A single lysine, set in a loop beside a largely nonpolar patch, marked the site that a designed nanobody faced on bacterial 5-formyltetrahydrofolate cyclo-ligase.

The target: MPASQKKLMRIVMKEKRRILFQDRPDAGEKIVTHFFNFFDLPPDAIVGGYWPMKSELDIKPLLNKLLDKGFRCALPSITSEGLIYRAWTSSTHLEKGTFHALEPPSTAPATIPNVLLVPLLAFDKEGHRLGYGQGHFDRLLHQHKVLTIGVGFRGQEVEQIPRQDHDFALNYILTEKGVMTPMSPL

The starting nanobody: EVQLVESGGGLVQPGGSLRLSCAASGSTVNPIQQAWYRQAPGKGRELVAGIILFVRPYYADSVKGRFTISRDNAKNTLYLQMNSLRPEDTAVYYCAFGDSFGSSRGIFDYWGQGTLVTVSS

Nothing was measured in a lab: every structure and every outcome came from computational prediction. Residues are numbered sequentially along each chain, not by an antibody scheme.

At the start, the binder's CDR2 loop laid F54 among target L41, P42, N114, V115 and L147, and V55 against target F38, F39 and Y172. In CDR3, binder D99 hydrogen-bonded to the target's lysine, K145, while binder F101 rested on target V146, L147 and N171. Each round made replacements in the working design, the best binder so far.

## Round 1: positions 53 and 56

With L to R at position 53 and R to K at position 56, predicted binding came out stronger than for the start, and both were kept.

Neither side chain at position 53 held a steady contact. Nearby in CDR2, K56 preserved the arginine's hydrogen bonds to the backbone of target F36 and F38, but lay against N37 and F38 instead of F38 and D40. The slimmer lysine may have fitted this helix end better, though neither replacement was tested alone.

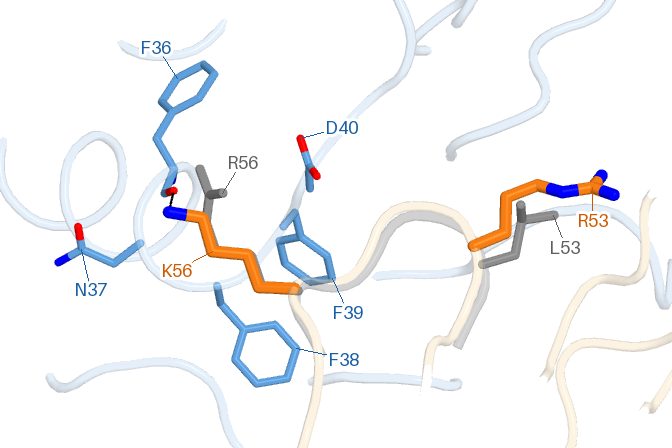
R to K at 56 and L to R at 53 with target F36 to D40, showing old side chains in gray, new ones in orange and target residues in blue. Throughout, dashed lines are the polar contacts of just the one model drawn; only those that persist from model to model count as bonds in the text.

## Round 2: positions 104 and 105

S to R at position 104, with R to Y at position 105, was likely a setback, and the working design stood.

In CDR3, S104 had lacked a steady partner and R105 had only grazed target P182 and S184. The variant could not be placed reliably, so contacts offered no explanation.

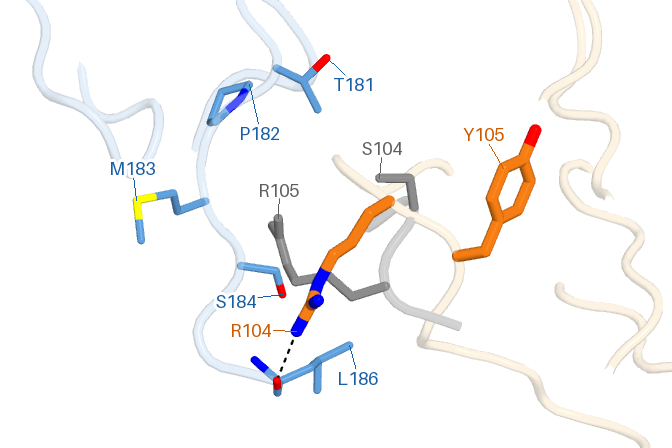
R to Y at 105 and S to R at 104, with target P182, M183, S184 and L186.

## Round 3: positions 54, 99, 101 and 103

After F to L at position 54, D to E at 99, F to Y at 101 and S to F at 103, the complex was predicted to form less readily. None was kept.

L54 retained the backbone hydrogen bond with target D40 but fell short of N114 and V115. E99 lost the bond to target K145, Y101 lost those to target H144 and N171, and F103 made only glancing contacts. Either the thinner packing or the missing bonds could have been responsible.

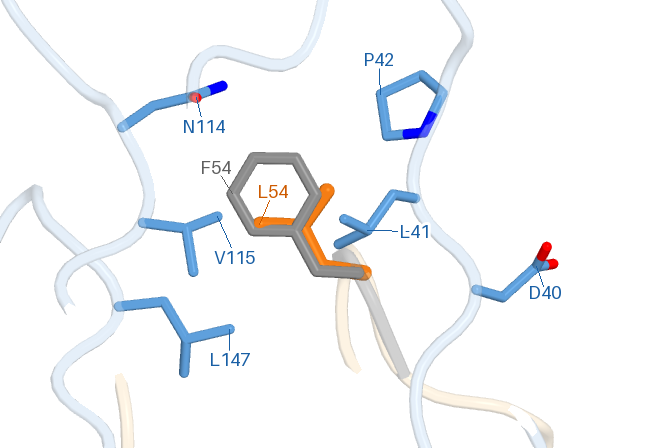
F to L at 54, with target D40, L41, P42, N114, V115 and L147.

## Round 4: positions 28, 34, 102 and 104

When T to I at position 28, Q to M at 34, G to Y at 102 and S to R at 104 were applied, predicted binding went up. All four were carried forward.

Y102 set a ring against target F168, where glycine had offered nothing. M34 brushed target L186, R104 brushed target M183 and P185, and I28 found no partner. The aromatic contact plausibly helped offset the loss of binder D99's hydrogen bond to target K145, but its share was not isolated.

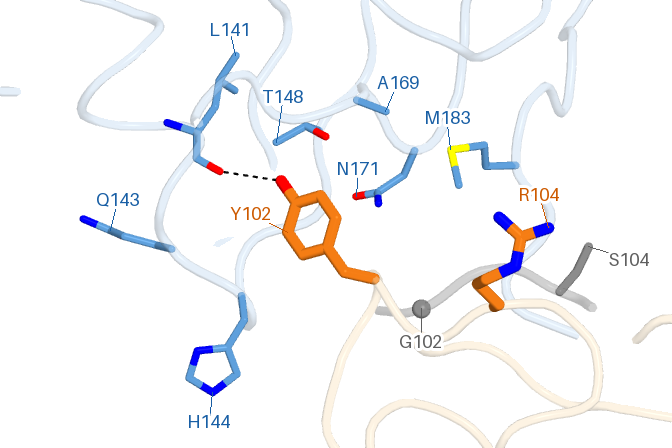
G to Y at 102 and S to R at 104, with target H144, A169, N171 and M183.

## Round 5: position 33

Q to R at position 33 probably left the binder holding the target more tightly, according to the prediction, and it joined the working design.

This CDR1 glutamine had only skimmed target P185 and L186, at the end of the chain. Arginine lay along P185 and hydrogen-bonded to its backbone. Its long stem and hydrogen-donating tip seemed well suited to a proline, which offers both a nonpolar ring and a carbonyl oxygen.

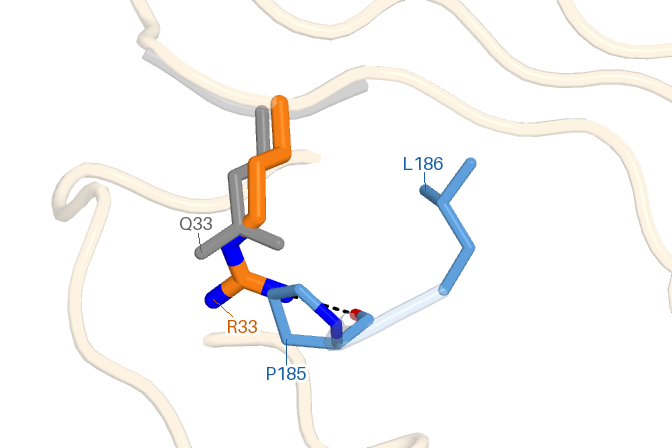
Q to R at 33, with target P185 and L186.

## Round 6: position 54

With F to R at position 54, computed binding came out far weaker than for the working design, which kept its phenylalanine.

No dependable placement emerged for the variant. F54 had occupied a mostly nonpolar pocket, where a charged group would presumably have shed water with little compensation.

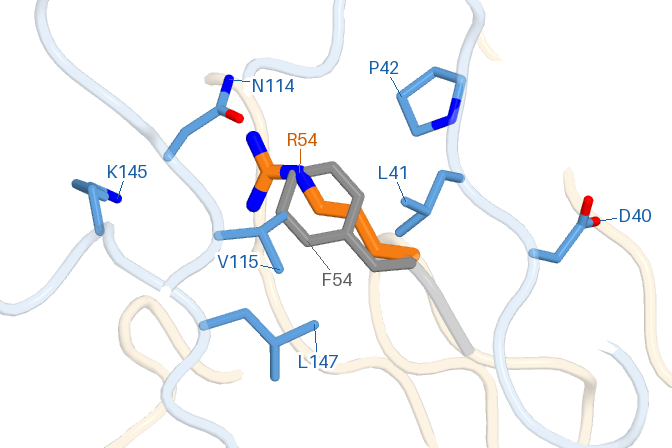
F to R at 54, with target L41, P42, V115, K145 and L147.

## Round 7: positions 32, 52, 103 and 106

Together, I to V at position 32, I to F at 52, S to G at 103 and G to Q at 106 were likely a large setback, and were discarded.

V32 scarcely reached target K145, F52 gave up the isoleucine's contact with target L186, and G103 and Q106 touched only lightly. Binder R33 also lost its hold on target P185, and binder K56 its packing against target F38. New contacts from binder Y37, L47 and S100 apparently did not compensate. The bulky ring at 52 may have displaced the target's tail.

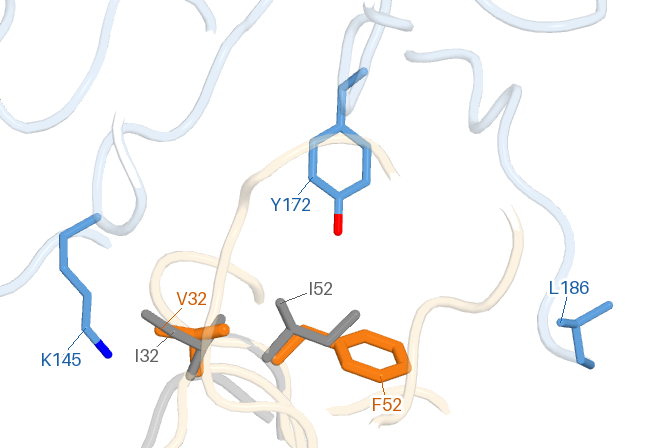
I to F at 52 and I to V at 32, with target K145, Y172 and L186.

## Round 8: positions 56 and 101

Once the binder underwent K to S at position 56 and F to H at position 101, its complex was expected to form far less readily. Both were dropped.

The variant's position was uncertain, leaving only the old contacts to reason from. Serine may have been too short to cover target N37 and F38, and histidine too polar for target V146 and L147.

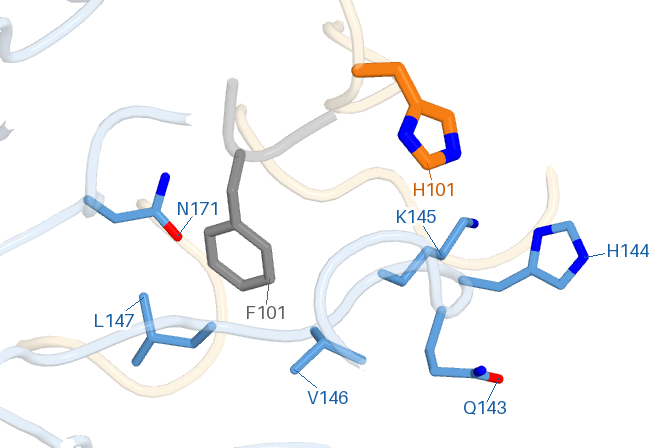
F to H at 101, laid onto the earlier design's pose, with target K145, V146, L147 and N171.

## Round 9: positions 54 and 56

When F to A at position 54 and K to H at position 56 were applied, modelled binding went down, and neither was kept.

The hydrogen bonds to target F36, F38 and D40 survived, and H56 lay against F38 and D40. A54, however, reached only target L41 within the pocket. This suggested that backbone pairing could not substitute for filling the pocket, although the histidine may also have contributed.

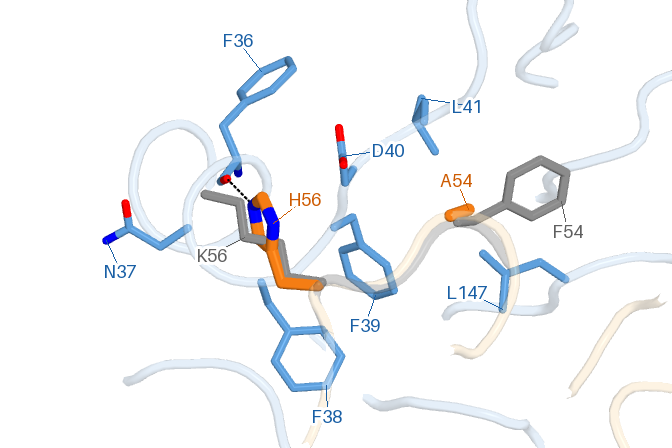
F to A at 54 and K to H at 56, with target F36 to L41 and L147.

## Round 10: position 54

F to L at position 54, this time alone, left the binder with a far looser predicted grip, so F54 stayed.

Leucine again kept target D40, L41, P42 and L147 while missing N114 and V115. A backbone hydrogen bond gained between binder F101 and target H144 did not rescue it. Being nonpolar was apparently insufficient: the pocket seemed to need the reach and flat shape of the phenyl ring.

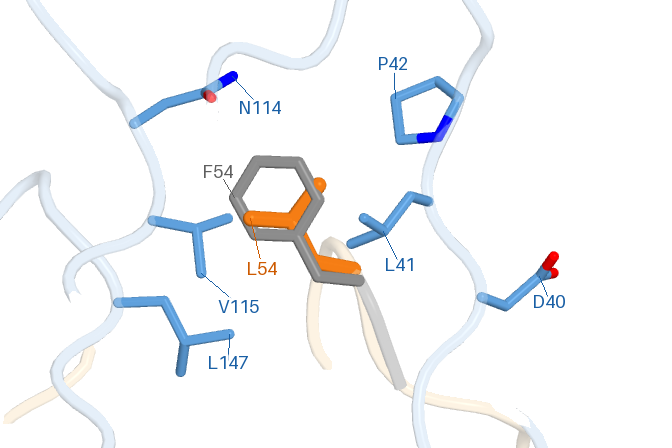
F to L at 54, with target L41, P42, N114, V115 and L147.

## Round 11: positions 54, 56, 103 and 106

With F to H at position 54, K to Y at 56, S to Q at 103 and G to K at 106, predicted binding came out far weaker. The working design was unchanged.

No trustworthy arrangement was obtained. Since S103 and G106 had made only faint contacts, the CDR2 replacements were likelier causes. Histidine is aromatic, but smaller and more polar than phenylalanine.

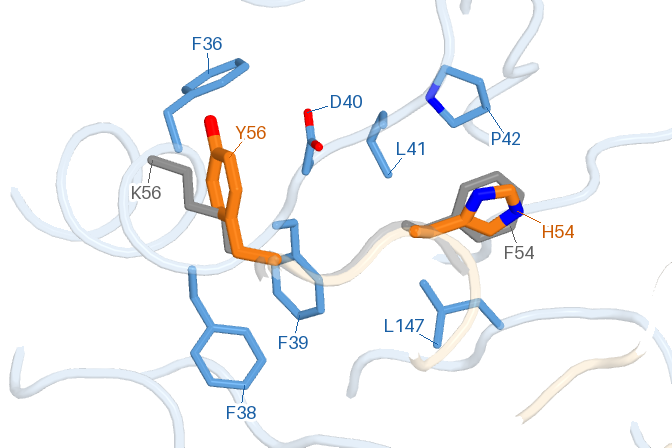
F to H at 54 and K to Y at 56, with target F36, F38, D40, L41 and L147.

## Round 12: positions 32, 102, 103 and 105

The combination of I to N at position 32, Y to D at 102, S to T at 103 and R to Y at 105 was likely an improvement, and became the working design.

Where serine had grazed target P185, T103 sat against it and hydrogen-bonded to the backbone of target S184, a plausible fit for a residue with both a methyl and a hydroxyl. N32 touched target K145 more lightly than isoleucine had, D102 was peripheral, as Y102 had by then become, and Y105 had no steady partner. Elsewhere, binder R53 gained a salt bridge with target D44, F54 reached target A45, and K56 bonded to the backbone of target N37. The benefit may therefore have been spread across the interface.

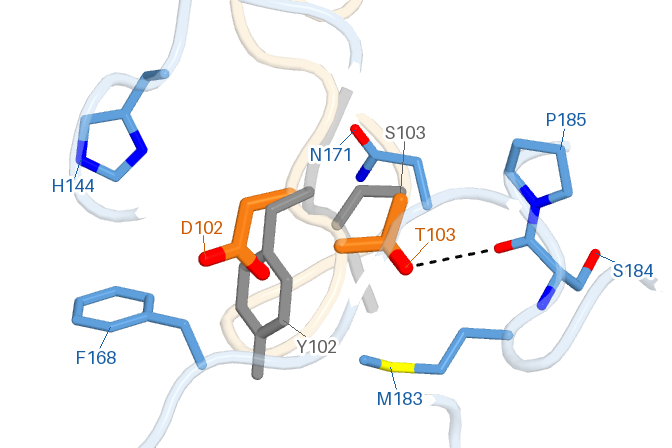
S to T at 103 and Y to D at 102, with target H144, N171, S184 and P185.

## Round 13: position 29

After V to T at position 29, the complex was predicted to form about as readily as before, and valine was retained.

T29 lost the valine's backbone hydrogen bond to target K145, and binder F101 lost its own to target N171. These bonds may have contributed little, but the contacts did not explain the tie.

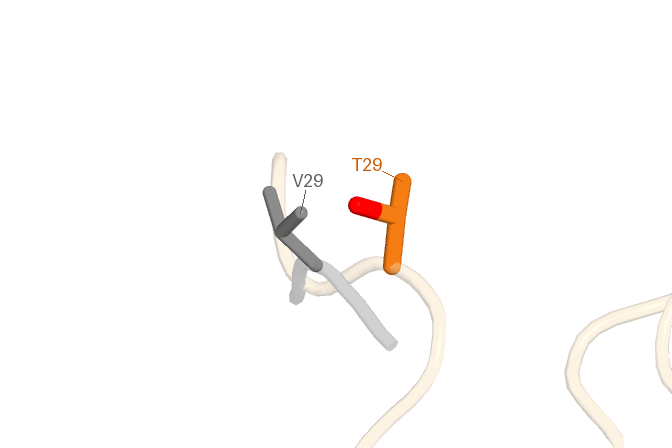
V to T at 29, with no target residue close enough to be drawn.

## Round 14: positions 52, 58, 102 and 108

When I to T at position 52, Y to N at 58, D to S at 102 and F to Y at 108 were applied, computed binding fell, and none was adopted.

Binder L47, I52, Y58 and F108 had all pressed against target L186. Those contacts disappeared, along with binder R33's hydrogen bond to target P185, while S102 stayed marginal and T103 gained a backbone bond to target S184. The more polar side chains probably dismantled a hydrophobic cradle for the terminal leucine.

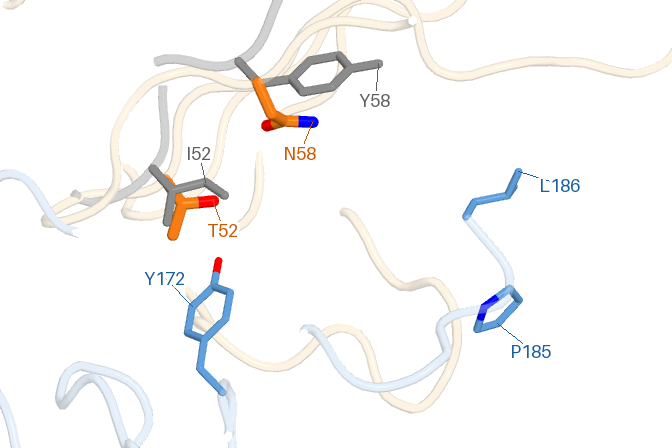
I to T at 52 and Y to N at 58, with target Y172, P185 and L186.

## Round 15: positions 54 and 108

F to G at position 54, with F to L at position 108, probably left the binder far less tightly bound in the modelled complex. Both were rejected.

The variant could not be positioned with confidence. Glycine had no side chain for the pocket, and leucine may have weakened the contact with target L186.

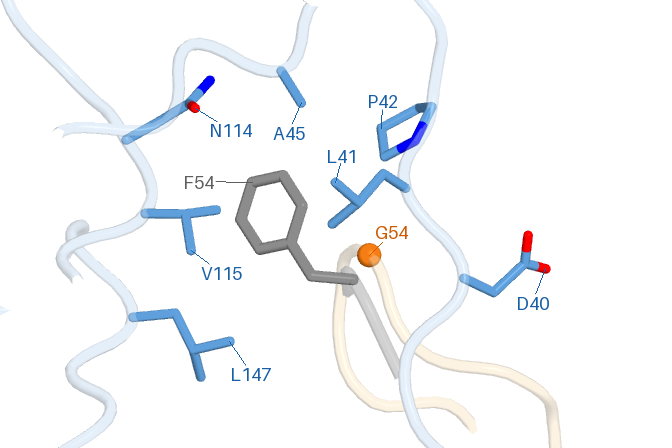
F to G at 54, laid onto the earlier design's pose, with target L41, P42, A45, V115 and L147.

## What the target favored

The best design came from round 12 and included the replacements from rounds 1, 4 and 5. It was predicted to bind far better than the start, with moderate confidence in its interface.

Its sequence: EVQLVESGGGLVQPGGSLRLSCAASGSIVNPNRMAWYRQAPGKGRELVAGIIRFVKPYYADSVKGRFTISRDNAKNTLYLQMNSLRPEDTAVYYCAFGDSFDTRYGIFDYWGQGTLVTVSS

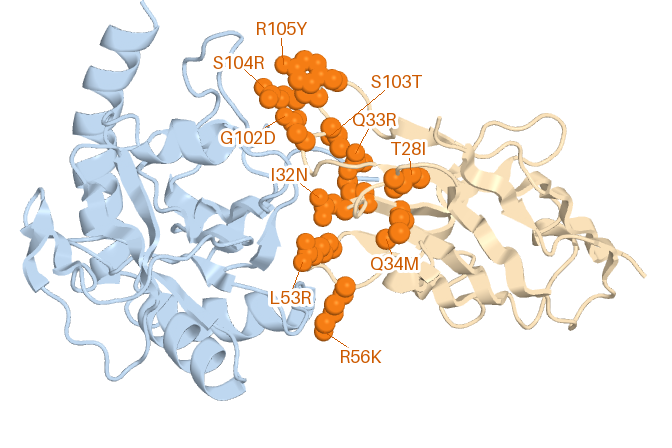
The whole final complex, with the target in pale blue, the binder in pale orange and side chains that differ from the start as orange spheres.

Above all, the predictions favored phenylalanine at binder position 54, filling the pocket around target L41, V115 and L147. Beside it, nonpolar V55 and a long hydrogen-bond donor, K56, followed the target around F38. Binder F101 covered target V146 and L147, while binder R53 and D99 paired with opposite charges on target D44 and K145.

At the target's tail, the predictions favored arginine at binder position 33 and, less separably, threonine at 103, each combining packing with a bond to the target's backbone. Hydrophobic or aromatic side chains at binder positions 47, 52, 58, 107 and 108 surrounded target L186. The changes to avoid were smaller, polar or charged residues at 54 and, judging only from combined replacements, more polar rings at 101, extra bulk at 52 and added polarity around the target's terminal leucine.